# Fitting a nanobody to an anti-sigma factor antagonist

The starting design was a 122-residue nanobody, modelled against a mostly helical patch of an anti-sigma factor antagonist from Chloroflexota.

Target sequence: MEIKTKQLKRVDIIELYGRVDSNSAAQLEEAFKAITSEKRFRIVVDMEHLEYISSRGLRALITALKETRRWNRGDVRLCCIPQRIKLDVFDLTGLTPLFKIYSSSVEAVGSF

Starting nanobody: QVQLVESGGGVVQAGGSLRLSCAASGSIFKKLVMAWYRQAPGNVRRLVAAIDGKGGRTNYEDSVRGRFTISRDNAENTVSLQMNSLKPEDTAIYYCNVLGLDKALLELYESWGQGTQVTVSS

Most contacts came from the nanobody's CDR3 loop. Its L101, L106 and L108 lay against a surface that included the target's hydrophobic L58, I62, L95 and L98. The backbones of L105 and L108 hydrogen-bonded to target K66 and R59, respectively, and E110 bonded to target S55. From the other loops, V33 (CDR1) and R57 (CDR2) met target L92, while N59 (CDR2) rested on target D88.

Numbering runs sequentially along each chain, not by an antibody scheme, and residues are the nanobody's unless marked as the target's. All structures and binding effects here are a model's plausible guesses, not measurements. Each mutant was built from and compared with the best design so far, called the reference.

## The CDR3 leucines and their neighbours

The first mutant, D52S+N59G+L108I, was predicted to be a weaker binder than the reference. Isoleucine at 108 kept the contacts with target L58, R59 and I62 but no longer lay against target S55, while glycine at 59 gave up most of the contact with target D88. Position 52 stayed marginal. The lost packing may have outweighed a new contact between V33 and target T93.

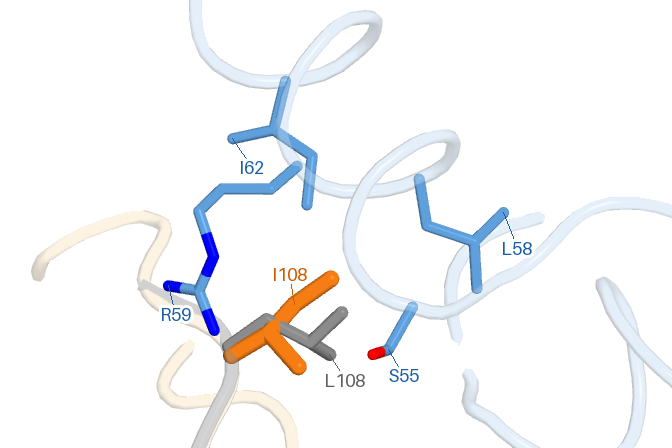
L108I beside target S55, L58, R59 and I62, with the old side chain gray, the new one orange and target residues blue. The close-ups each come from a single predicted structure, whose polar contacts are dashed; a bond that most other predictions lack is treated as absent in the text.

R57L+L101V+K103S was likely a wash. The shorter valine at 101 held target L95 but lost L98, and position 103 remained peripheral. In possible compensation, L57 reached target D91 as well as L92, L106 met target L65, and E107 formed a salt bridge with target K66. The reference stayed.

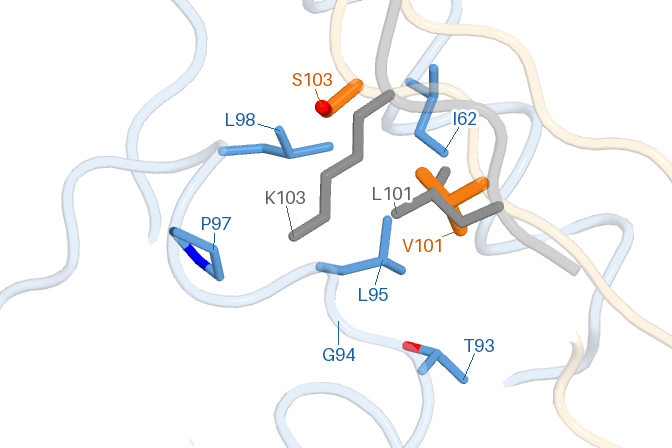
L101V and K103S with target I62, L95, P97 and L98.

With D52S+L99Y+L106S, the reference was expected to remain the better binder by far. The model could not place this mutant reliably. D52 and L99 had only grazed the target, whereas L106 had rested on target K66 and L98. Serine would remove that nonpolar surface, although a bulky tyrosine at 99 could also have interfered.

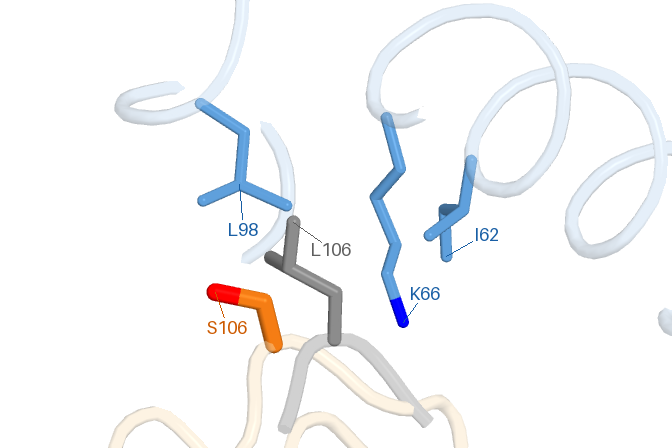
L106S with target I62, K66 and L98.

For R57V+L105E, the computed verdict was strongly unfavorable, and no dependable binding arrangement emerged. R57 had leaned on target L92, which valine may be too short to reach. L105 had bonded to target K66 through its backbone, something glutamate could in principle also do, so the old contacts explain this only partly.

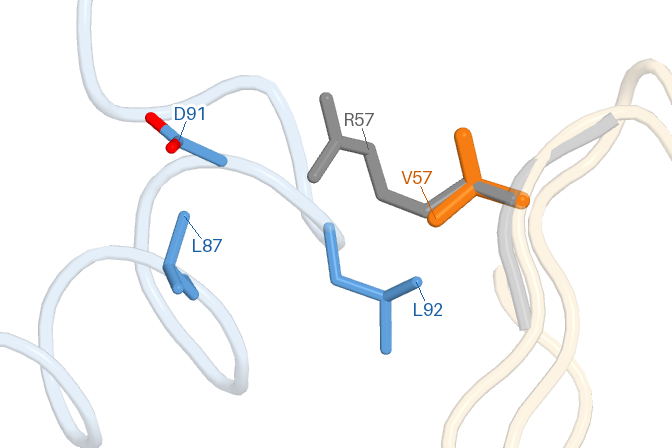
R57V, overlaid on the reference's pose, near target L87, D91 and L92.

The model estimated that R57H+L101F left binding about the same, and the mutant was not kept. Phenylalanine retained target L95 and L98 and added I62, suggesting room for a larger hydrophobic group, and V33 picked up target T93. Against that, H57 only brushed target L92, and the backbone bond from L105 to target K66 disappeared.

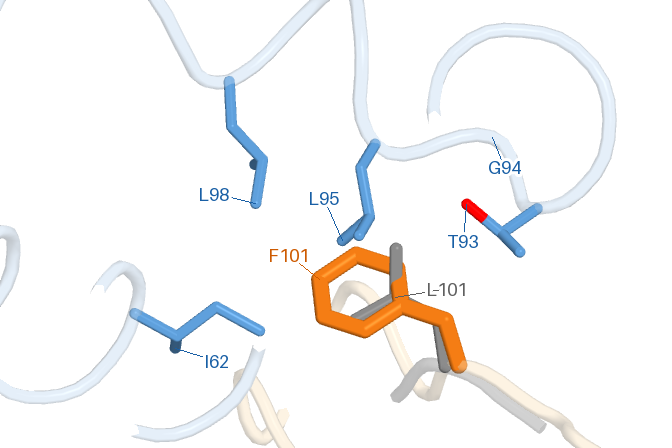
L101F among target I62, T93, G94, L95 and L98.

The V33N+L105Y+L108S mutant was predicted to be a much weaker binder, with no trustworthy placement on the target. V33 had touched target L92, and L108 had nestled among target S55, L58, R59 and I62. Making both polar plausibly cost hydrophobic packing, though the tyrosine at 105 cannot be cleared of blame.

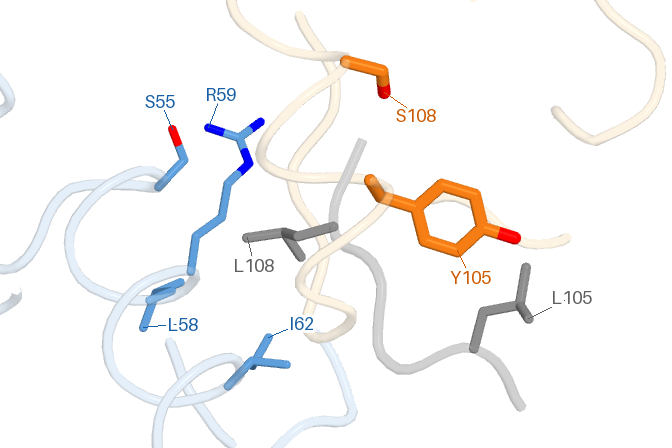
L108S and L105Y, overlaid on the reference's pose, with target S55, L58, R59 and I62.

## Around target L92 and the interface rim

D52N+G53A+A104R was likely an improvement, and it became the reference. N52 only skimmed target L92, as the aspartate had, and neither 53 nor 104 made a lasting contact. Elsewhere, K103 settled against target L98 and E107 formed a salt bridge with target K66. Removing a negative charge near the target's acidic D88 and D91 may have helped, as might a subtle change in loop shape, but no single mutation can take the credit.

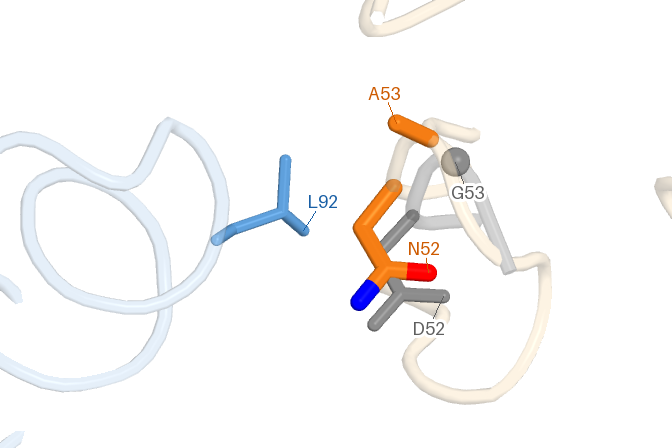
D52N and G53A near target L92.

Against V33I+K103I+E110L, the reference was expected to stay far ahead. The mutant's position on the target was uncertain. Leucine at 110 cannot supply glutamate's side-chain hydrogen bond to target S55, and isoleucine at 33 may have crowded target L92 and T93. The contact between K103 and target L98 was also at stake.

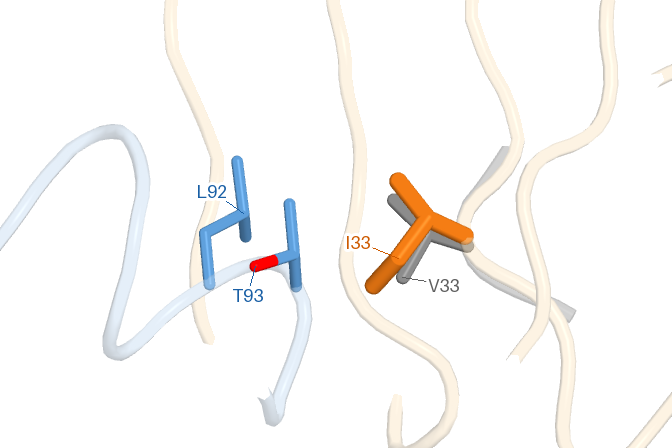
V33I beside target L92 and T93.

The modelled effect of V33T+R57L+L105R was favorable, and all three mutations were carried forward. Threonine is about the size of valine but has a hydroxyl. It stayed against target L92 and hydrogen-bonded to that residue's backbone, though it no longer packed against target T93. L57 kept target D91 but not L92, and R105 preserved the backbone bond to target K66. The new hydrogen bond is a tempting explanation, but it did not persist in later models.

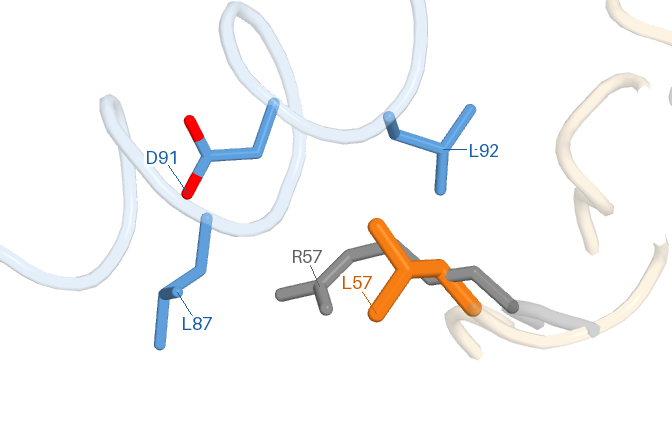
R57L with target L87, D91 and L92.

By the model's estimate, G56T+G100Y boosted binding, making this mutant the reference. Neither position, in CDR2 and CDR3 respectively, touched the target consistently before or after, and L99 lost a contact with target T93. The contacts therefore do not explain the gain. Replacing flexible glycines may have steadied the loops.

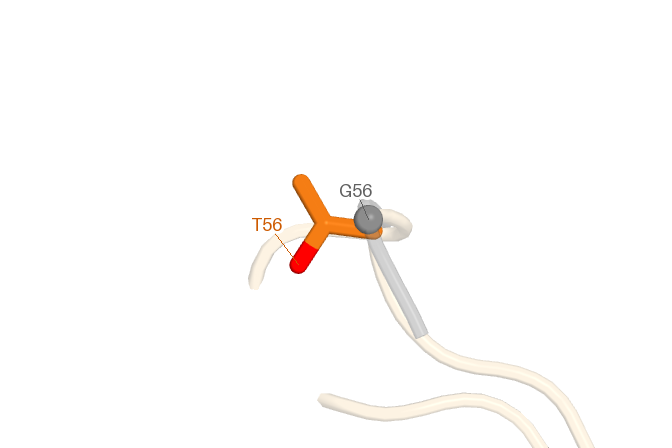
G56T, with no target residue near enough to draw.

The I28V+L32A+Y109I mutant was predicted to be neither stronger nor weaker, and the reference stood. These CDR1 and CDR3 positions had no stable target contact with either set of side chains, which may be why they tolerated trimming. Elsewhere, T33 gained packing against target L92 while K103 lost it with target L98.

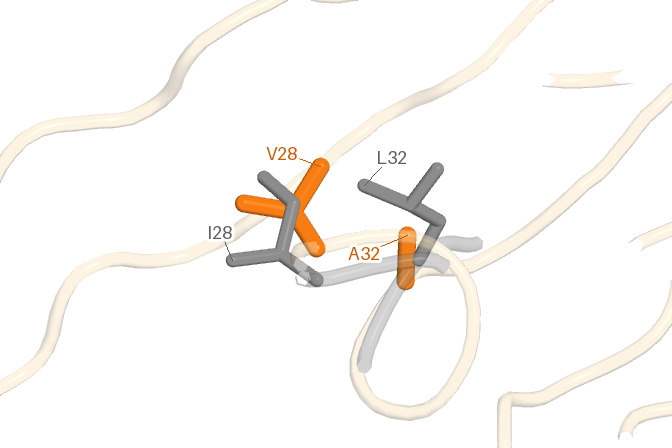
I28V and L32A, with no target residue within drawing range.

T33I+L101S+L106D was likely a major setback, and the model found no convincing fit. T33 had only light contact with target L92 and T93, but L101 had covered target L95 and L98, and L106 had lain against target K66 and L98. Serine and aspartate are costly to bury against nonpolar groups, and any attraction between aspartate and the target lysine was apparently not enough.

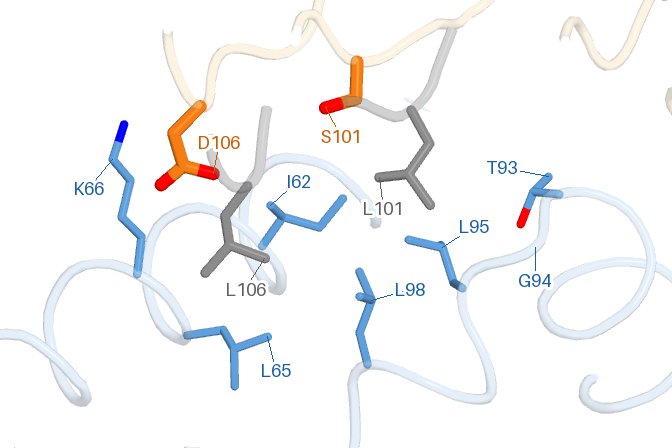
L106D and L101S, overlaid on the reference's pose, with target I62, L65, K66, L95 and L98.

## The polar edges at target D88 and S55

N52Q+N59H+E110D was expected to leave the reference much the better binder. Yet Q52 kept target L92 and bonded to the backbone of target D91, H59 bonded to target D88 and reached target L87 and L92, and D110 retained the links to target S55 and R59. L99 also regained target T93. The losses, L57 with target D91 and K103 with target L98, do not readily explain so large a drop. Extra hydrogen bonds did not guarantee a better prediction.

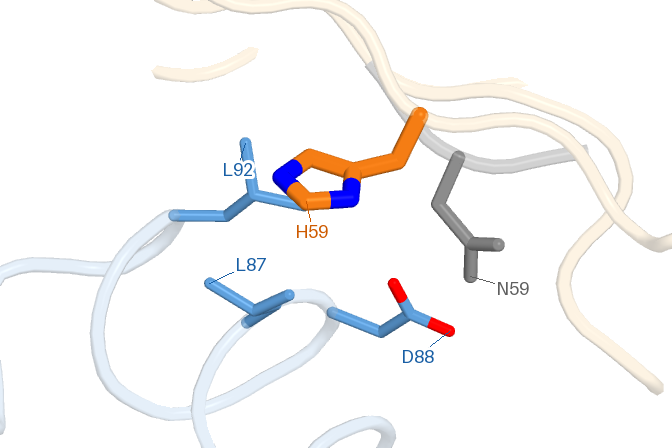
N59H with target L87, D88 and L92.

For T33F+N52F+L101V, the computed call was strongly unfavorable. The nanobody shifted, with F33 now against target S55 and F52 moving from target L92 to target Y52, L58, D88 and V89. L57 and N59 lost target D91 and D88, and V101 kept only target L95. Since L101V had appeared in a neutral mutant, the aromatic rings are the likelier cause, perhaps being too large for the space beside target L92.

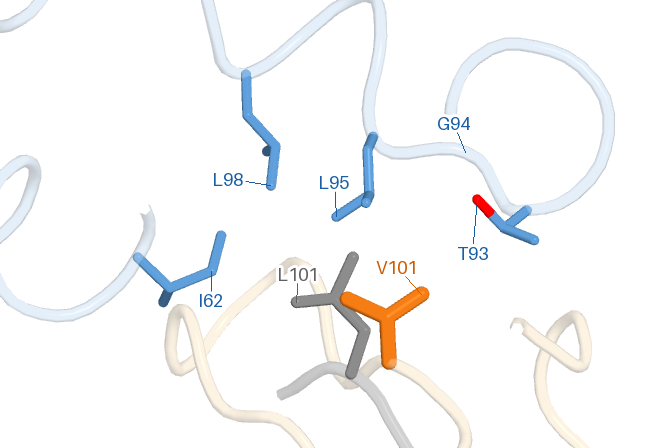
L101V with target I62, T93, G94, L95 and L98.

The model estimated that T33S+L99R diminished binding. Serine, like threonine, made only glancing contact. Arginine at 99 replaced leucine's packing against target S55 with a hydrogen bond and reached target T93. L47 and N59 gained contacts with target D88 and L87, respectively, but A50, L57 and K103 lost theirs with target L92, D91 and L98. Accommodating a long, charged side chain may have disturbed the surrounding fit.

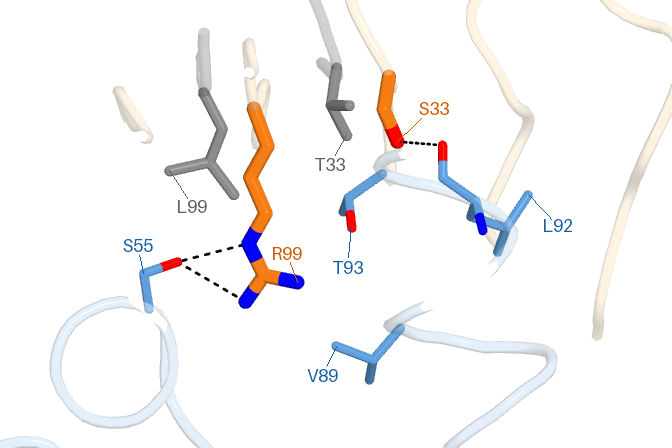
L99R and T33S with target S55, V89, L92 and T93.

The T33E+L99G+L106F mutant was predicted to be a far weaker binder, and it sat differently on the target. E33 left target L92 and T93 to hydrogen-bond with target Y52 and S55, while G99 kept little of leucine's contact with that serine. F106 retained target K66 and L98 and added I62. The charge at 33 and the gap at 99 may have driven the rearrangement, though the larger ring could have contributed.

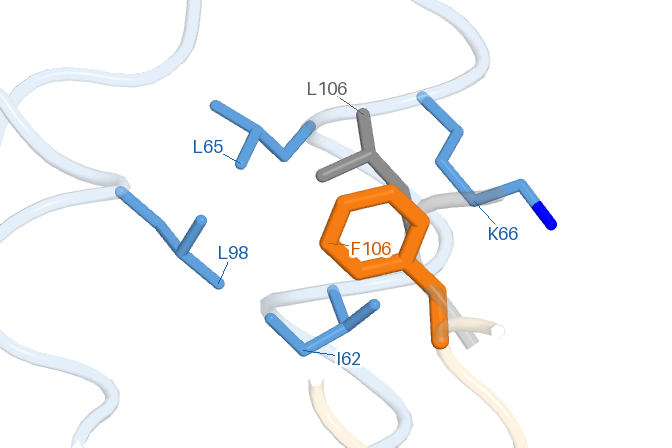
L106F with target I62, L65, K66 and L98.

## The whole interface

The best design was the reference established by G56T+G100Y. Altogether it carried V33T+D52N+G53A+G56T+R57L+G100Y+A104R+L105R, and it was predicted to bind far better than the start, with a confidently modelled interface.

Final nanobody: QVQLVESGGGVVQAGGSLRLSCAASGSIFKKLTMAWYRQAPGNVRRLVAAINAKGTLTNYEDSVRGRFTISRDNAENTVSLQMNSLKPEDTAIYYCNVLYLDKRRLELYESWGQGTQVTVSS

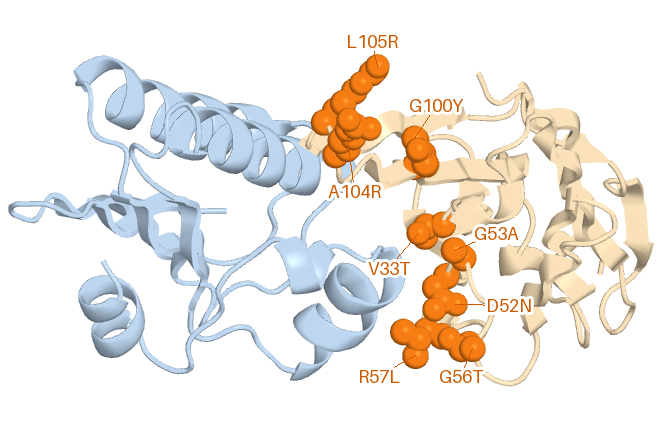
The final complex, with the target pale blue, the nanobody pale orange and side chains that differ from the start as orange spheres.

For this target, the predictions favor a hydrophobic CDR3 face: L101 against target L95 and L98, L106 against target K66 and L98, and L108 against target L58, R59 and I62. Position 101 appeared to have some latitude, since valine and phenylalanine each occurred in a neutral mutant. Around that core, the favored design placed L99 on target S55 and K103 on target L98. Acidic side chains answered the target's positive charges, E107 pairing with target K66 and E110 with target R59 while also bonding to target S55.

Beside target D88, D91 and L92, the predictions favor modest, uncharged side chains: T33, A50, N52, L57 and N59. Gains also accompanied arginines at 104 and 105 and the replacement of glycines at 53, 56 and 100, so positions without direct side-chain contacts deserve attention.

Because mutations always came in groups, these preferences remain inferences. They argue against small polar or acidic residues in place of the core leucines, against larger side chains at 33 and 52, and against trading an established fit for extra hydrogen bonds.